Engineer: The target is 30S ribosomal protein S4 from a Candidatus Pacearchaeota archaeon.

Target sequence: MKRKQKKFSWPRKLFDKIRITEENKLVEKYGLKNKKEIWKTEAKIKVFRTRAKSLLSSEEAEQKKFFNKLNLLGLKIETITGVLALNVEDLLKRRLSSMLVTNKVCNTAKEARQMVVHRNILVDGRVINIPSYLVNVDEEKKLKKGKKALILKKTESSDKLDNVNKIELEVK

Starting binder sequence: HHHEEHDRELRELRREMEEFLEQYDEYMERNPGEDDEEYREFNEKGMRIEQRFERLIAEELEEEQ

Analyst: Every structure and every effect on binding here comes from computation, not measurement.

Engineer: Does the binder lose affinity if asparagine 43 is mutated to methionine?

Analyst: Yes, predicted affinity falls. Asn43, in the second helix, rests against the target's Phe8. Methionine might seem a natural partner for an aromatic ring, but the variant has no reliable pose, so the cause is unclear. The starting design remains the reference.

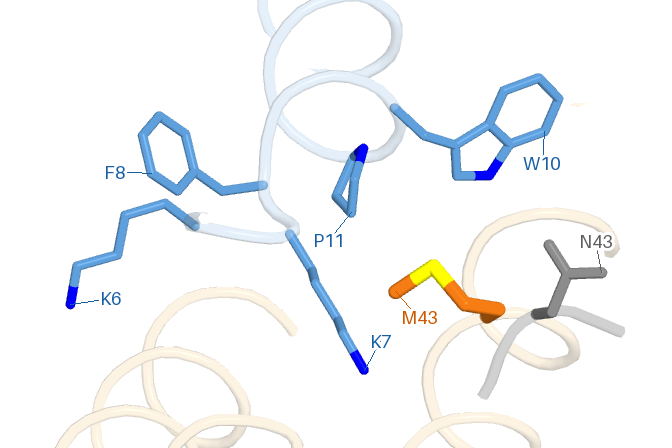
Asparagine 43 to methionine near the target's Lys7 and Phe8, with the old side chain gray, the new one orange and target residues blue. Dashes in these pictures mark polar contacts in a single prediction; a bond that most other predictions lack is treated as absent in the text.

Engineer: Would glutamate 34 to glutamine leave binding unaffected?

Analyst: No, predicted binding drops sharply, and the pose becomes uncertain. Glu34 sits in the binder's loop and only grazes the target's Arg3. Losing a negative charge near that arginine may matter, but so faint a contact hardly explains the size of the drop.

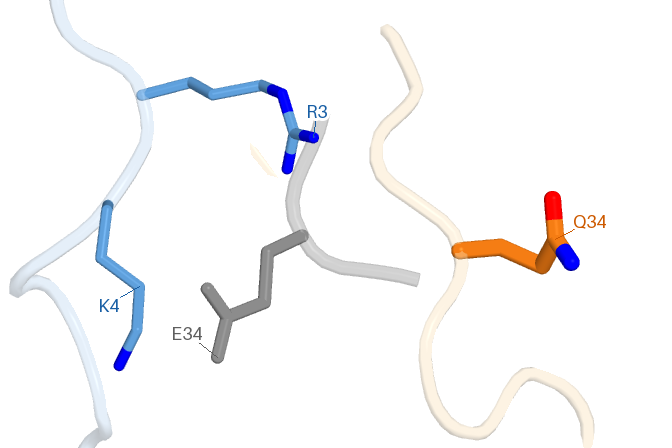
Glutamate 34 to glutamine, overlaid on the reference pose, with the target's Arg3 and Lys4.

Engineer: With arginine 14 to methionine and isoleucine 57 to alanine, is binding tighter or looser than the reference?

Analyst: Looser, in the prediction, with no dependable pose. Arg14, in the first helix, lies against the target's Ile18 and Arg19 and forms salt bridges with its Glu22 and Glu42. Methionine cannot keep those bridges, which probably outweighs any relief of repulsion from Arg19. Ile57 only brushes the target's Thr21, though its mutation may contribute.

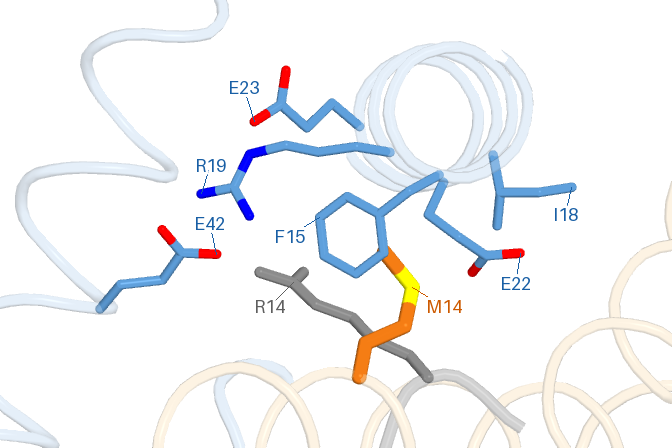
Arginine 14 to methionine among the target's Ile18, Arg19, Glu22 and Glu42.

Engineer: Do methionine 17 to arginine and glutamate 18 to lysine cost affinity?

Analyst: Yes, the computed loss is large, and no clear pose emerges. Met17 nestles among the target's Pro11, Leu14, Phe15 and Ile18, and Glu18 also touches Phe15. Placing positive charges against this hydrophobic patch is likely costly, but the two effects cannot be separated.

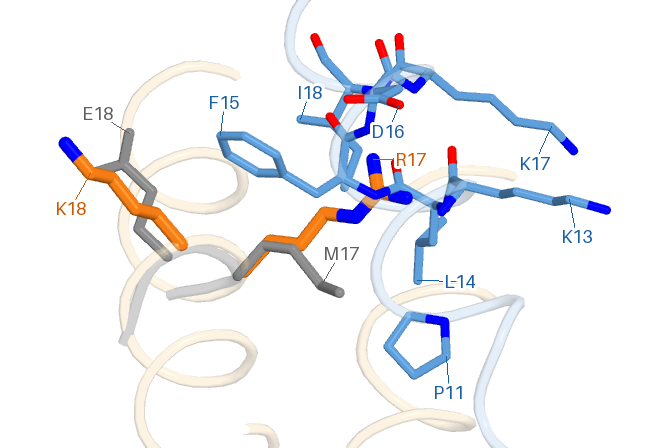
Methionine 17 to arginine and glutamate 18 to lysine, overlaid on the reference pose, with the target's Pro11, Leu14, Phe15 and Ile18.

Engineer: Would binding be unchanged by glutamate 18 to tyrosine with isoleucine 57 to valine?

Analyst: No, it is predicted to be much weaker. Tyrosine could in principle stack on the target's Phe15, but no trustworthy pose supports that. Valine trims a side chain that scarcely reaches the target's Thr21, so I suspect position 18 more, without proof.

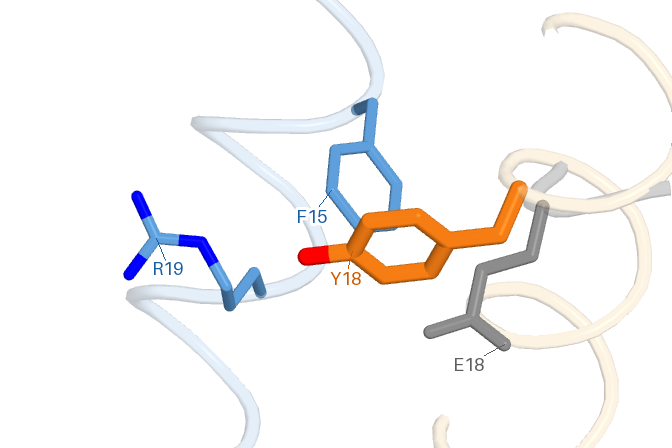
Glutamate 18 to tyrosine, overlaid on the reference pose, with the target's Phe15 and Arg19.

Engineer: Do glutamate 18 to glutamine and asparagine 43 to threonine tighten or loosen binding?

Analyst: They loosen it greatly in the model, leaving the pose unresolved. The original residues touch the target's Phe15 and Phe8, respectively. Glutamine keeps glutamate's shape without its charge, which hints that the charge matters. However, threonine's branched side chain could also disturb the second helix.

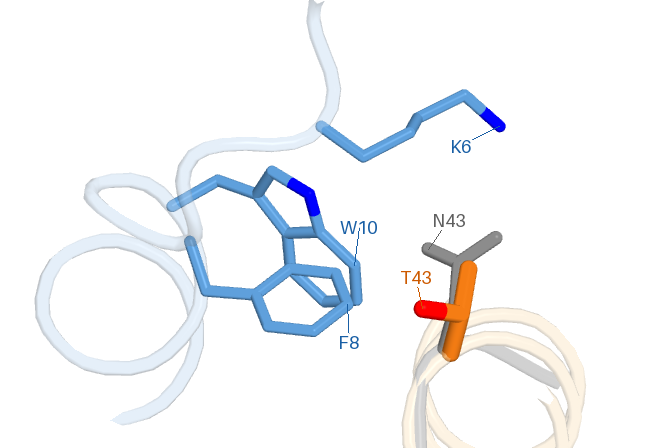
Asparagine 43 to threonine, overlaid on the reference pose, with the target's Lys6, Phe8 and Trp10.

Engineer: Is affinity lost with leucine 10 to tryptophan and leucine 21 to glutamine?

Analyst: Yes, predicted affinity falls steeply, with no convincing pose. Both leucines line the first helix: Leu10 meets the target's Thr21, Glu22 and Lys25, and Leu21 its Pro11, Arg12 and Phe15. Tryptophan may crowd the first site, while glutamine may be too polar for the second.

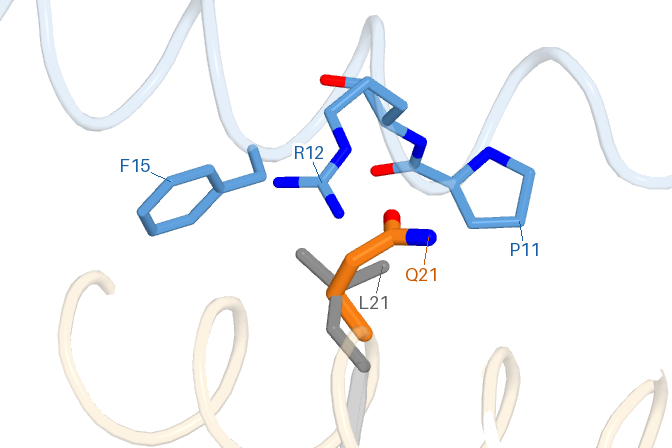
Leucine 21 to glutamine, overlaid on the reference pose, with the target's Pro11, Arg12 and Phe15.

Engineer: Is it true that aspartate 7 to glutamate would leave binding unaffected?

Analyst: Yes, predicted binding is essentially the same. Asp7, early in the first helix, forms a salt bridge with the target's Lys25. The longer glutamate pairs with the target's Lys29 instead and sits near its like-charged Glu89, while binder Asn43 picks up target Lys7. This looks like an even trade, and the reference keeps aspartate.

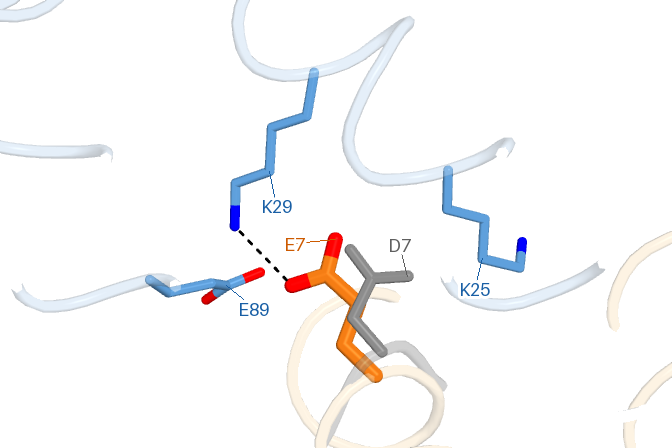
Aspartate 7 to glutamate beside the target's Lys25, Lys29 and Glu89.

Engineer: Relative to the reference, is the leucine 10 to valine variant tighter or looser?

Analyst: Far looser, by prediction, and its placement is uncertain. Valine is shorter and less at home in a helix, so it may not reproduce leucine's fit against the target's Thr21, Glu22 and Lys25. Being hydrophobic is apparently not enough here.

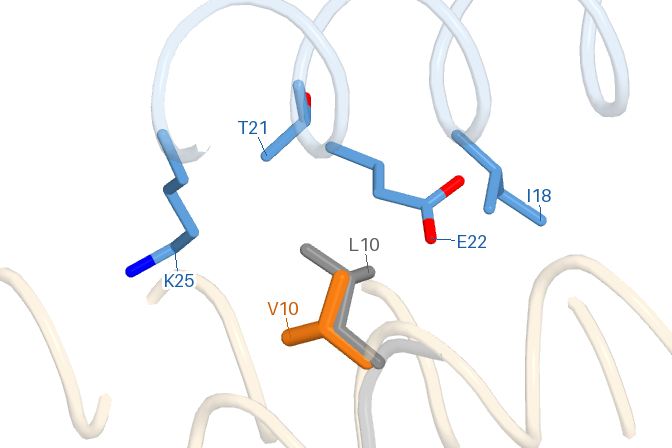
Leucine 10 to valine, overlaid on the reference pose, with the target's Thr21, Glu22 and Lys25.

Engineer: Does the phenylalanine 53 to tryptophan variant lose affinity?

Analyst: Yes, its computed affinity is lower. Phe53 reaches from the second helix to the target's Lys17, Ile18 and Thr21. The larger double ring may not fit there, although the variant yields no firm pose to show a clash.

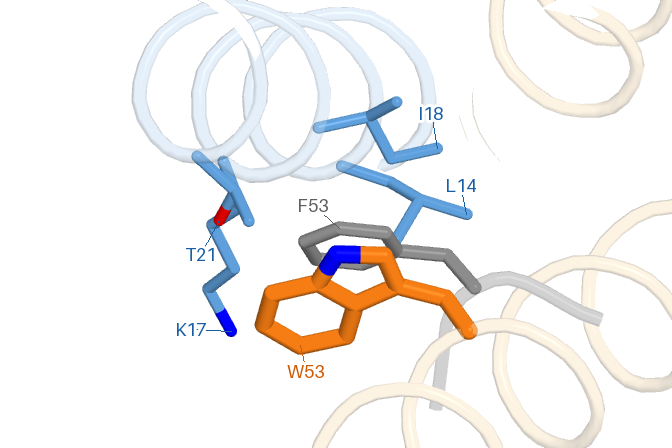
Phenylalanine 53 to tryptophan beside the target's Lys17, Ile18 and Thr21.

Engineer: Would glutamate 18 to tyrosine with aspartate 35 to glutamine leave binding as it is?

Analyst: No, predicted binding drops heavily, and the pose is unreliable. Asp35, in the loop, only skims the target's Arg3, while Glu18 contacts its Phe15. Tyr18 has now fared badly with different partners, which casts suspicion on it, though losing the loop's charge could also hurt.

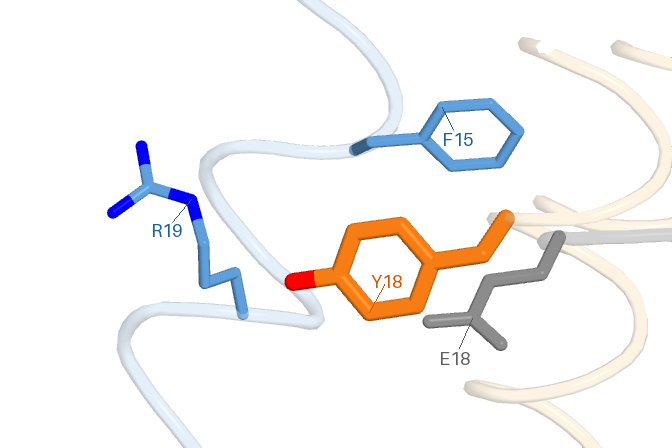
Glutamate 18 to tyrosine near the target's Phe15 and Arg19.

Engineer: Does glycine 46 to glutamine make a tighter or a looser binder?

Analyst: A tighter one, in the prediction. Gly46, in the second helix, hardly reaches the target's Trp10 and Leu14. Glutamine lies against the target's Phe8, Pro11 and Leu14 and hydrogen-bonds to the backbone of its Ser9. It seems to fill a gap while satisfying its polar tip, and may also steady the helix. Although binder Arg14 loses contact with target Ile18, this design becomes the reference.

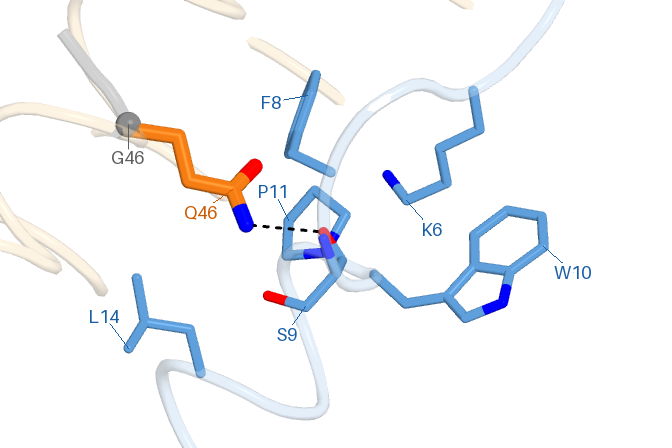
Glycine 46 to glutamine among the target's Phe8, Ser9, Pro11 and Leu14.

Engineer: Do aspartate 7 to leucine and glutamate 60 to methionine reduce affinity?

Analyst: No, predicted affinity rises. In the current reference, Asp7 pairs with the target's Lys25 and Lys29 but sits near its Glu89, and Glu60, late in the second helix, also pairs with Lys25. Leu7 instead rests on all those target residues and on Leu26, while Met60 lies along Lys25. Binder Leu13 and Arg14 also gain contact with target Ile18 and Phe15, respectively.

Lysine's long carbon chain offers hydrophobic surface, and covering it may be worth more than exposed salt bridges. The mutations share the credit, and both enter the reference.

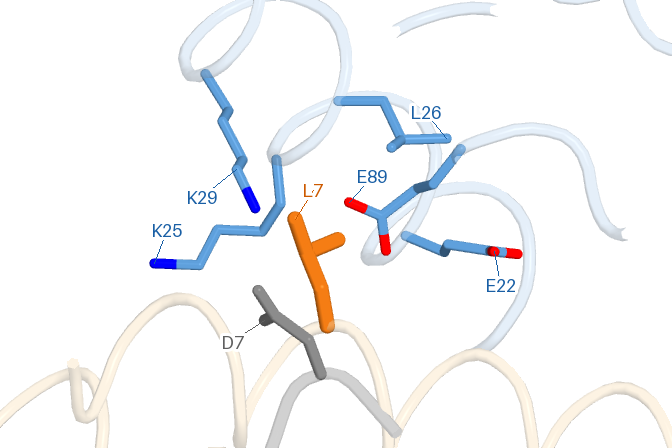
Aspartate 7 to leucine beside the target's Lys25, Leu26, Lys29 and Glu89.

Engineer: Would phenylalanine 20 to threonine leave binding unaffected?

Analyst: No, modelled binding falls sharply, without a settled pose. Phe20, in the first helix, lies against the target's Pro11. Aromatic rings pack well on proline, and a small polar threonine probably cannot replace that surface.

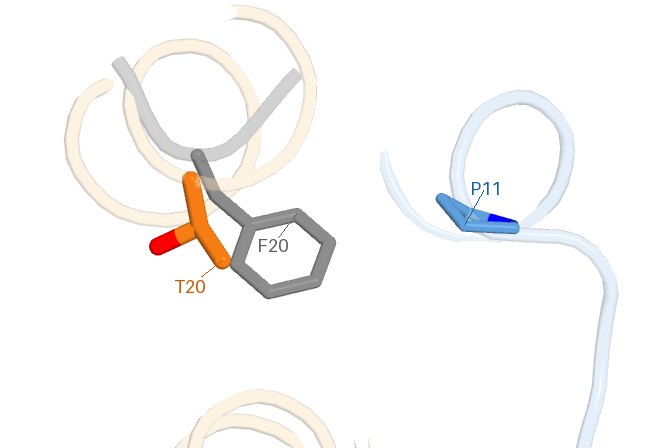
Phenylalanine 20 to threonine, overlaid on the reference pose, with the target's Pro11.

Engineer: And is phenylalanine 20 to methionine tighter or looser than the reference?

Analyst: Much looser, as computed, and again the pose is in doubt. Methionine is sizeable and hydrophobic, so the flat, rigid ring itself may be what matters, either against the target's Pro11 or in supporting the binder's fold.

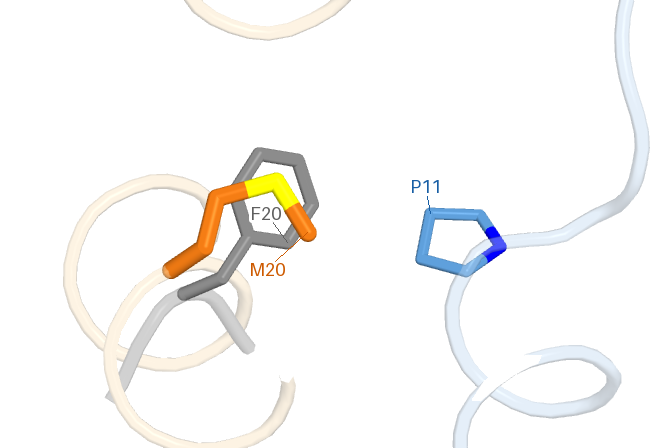
Phenylalanine 20 to methionine, overlaid on the reference pose, with the target's Pro11.

Engineer: Does affinity suffer with leucine 7 to aspartate and phenylalanine 20 to leucine?

Analyst: Yes, the predicted loss is large. Asp7 trades leucine's packing for the earlier salt bridges to the target's Lys25 and Lys29, near its Glu89. Leu20 makes no lasting contact with the target. The binder shifts, and its Arg14 and Asn43 lose the target's Phe15 and Phe8, respectively. Both mutations may contribute, but the result fits a need for the ring at position 20.

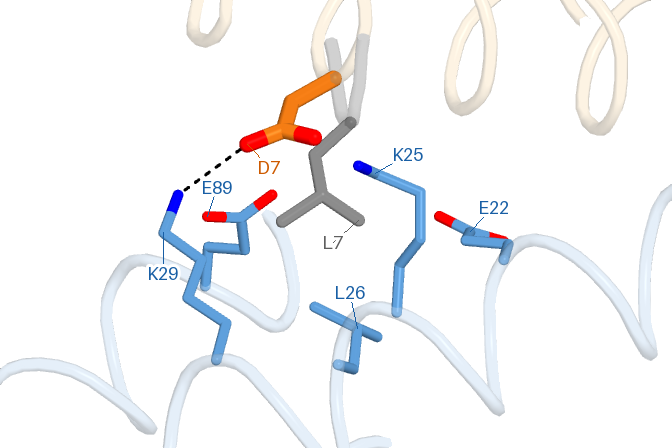
Leucine 7 to aspartate beside the target's Lys25, Lys29 and Glu89.

Engineer: Would phenylalanine 42 to leucine with glutamate 50 to lysine leave binding unchanged?

Analyst: No, binding is predicted to strengthen. Both lie in the second helix. Phe42 has no consistent target contact, whereas Leu42 reaches the target's Phe8. Lys50 rests on the target's Leu14, as Glu50 does. The added packing is a plausible cause, but neither mutation is assessed alone. Both join the reference.

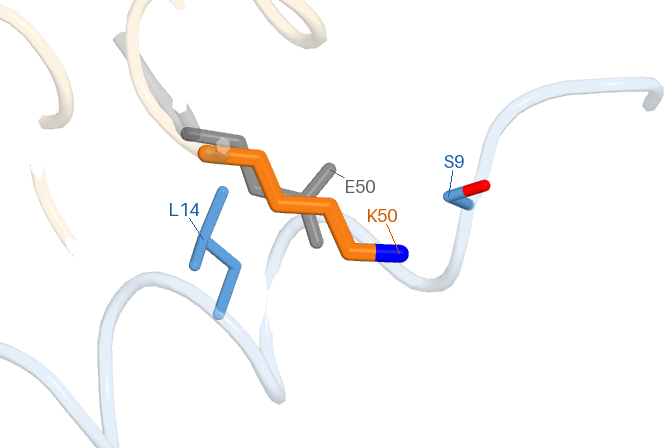
Glutamate 50 to lysine near the target's Ser9 and Leu14.

Engineer: With leucine 13 to glycine and glutamate 18 to arginine, is binding tighter or looser?

Analyst: Far looser, by prediction, with no credible pose. Glycine removes the side chain that touches the target's Ile18 and may weaken the first helix. Arginine reverses the charge beside the target's Phe15. Either could be responsible.

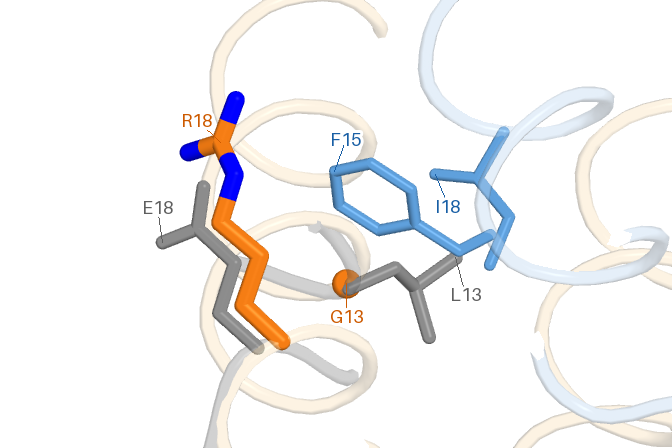
Leucine 13 to glycine and glutamate 18 to arginine, overlaid on the reference pose, with the target's Phe15 and Ile18.

Engineer: Is affinity lost with arginine 11 to proline and proline 32 to arginine?

Analyst: Yes, computed affinity drops greatly. Arg11 lies against the target's Asn87 and forms a salt bridge with its Glu89. Proline gives up both, only grazes the target's Glu22, and may distort the first helix. In the loop, Arg32 loses proline's faint touch on the target's Arg3, while binder Arg15 ends up near the like-charged target Arg49. Position 11 seems the likelier cause, though it is not isolated.

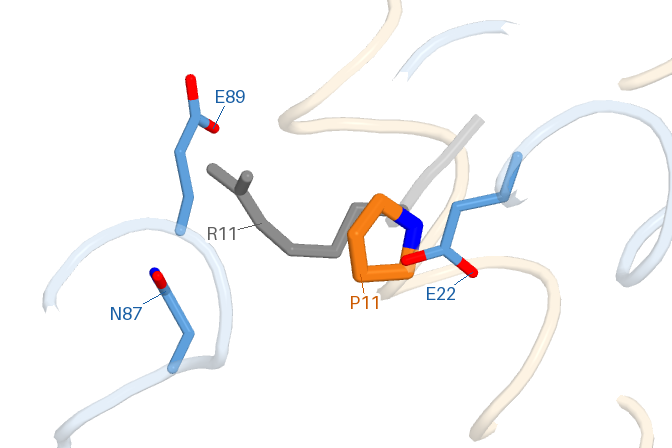
Arginine 11 to proline with the target's Glu22, Asn87 and Glu89.

Engineer: Which design is best overall?

Analyst: The one combining glycine 46 to glutamine, aspartate 7 to leucine, glutamate 60 to methionine, phenylalanine 42 to leucine and glutamate 50 to lysine. It is predicted to bind far better than the start, with a confidently modelled interface.

Final binder sequence: HHHEEHLRELRELRREMEEFLEQYDEYMERNPGEDDEEYRELNEKQMRIKQRFERLIAEMLEEEQ

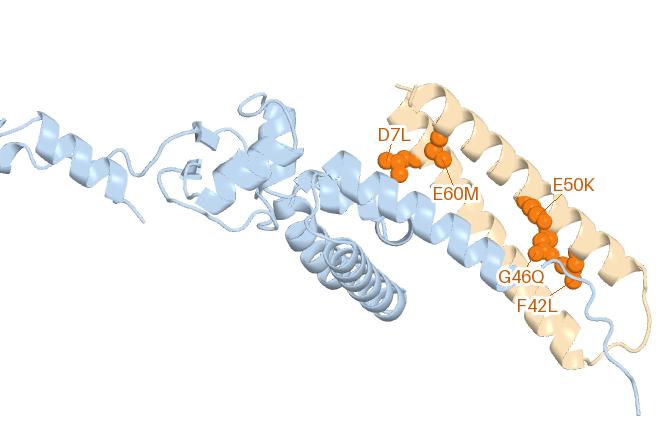
The final complex, with the target pale blue, the binder pale orange and side chains that differ from the start as orange spheres.

Engineer: What does this target want from a binder?

Analyst: The predictions favor close packing over the target's Phe8, Pro11, Leu14, Phe15 and Ile18. The binder supplies hydrophobic Leu13, Met17, Leu21 and Leu42, aromatic Phe20, Tyr24, Tyr27 and Tyr39, and the carbon chain of Lys50. Gln46 adds a polar tip that reaches the backbone of the target's Ser9.

Farther along, they favor leucine at binder position 10 and phenylalanine at 53 around the target's Thr21, with nonpolar Leu7 and Met60 against its Lys25. The modelled salt bridges join binder Arg11 to target Glu89, binder Arg14 to target Glu22 and Glu42, and binder Asp25 to target Arg12.

They argue against removing the ring at binder position 20, resizing 10 or 53, or neutralizing Glu34. With less certainty, because these mutations come in pairs, they also disfavor replacing Glu18, putting charged or polar residues at 17 or 21, and introducing glycine or proline into the first helix.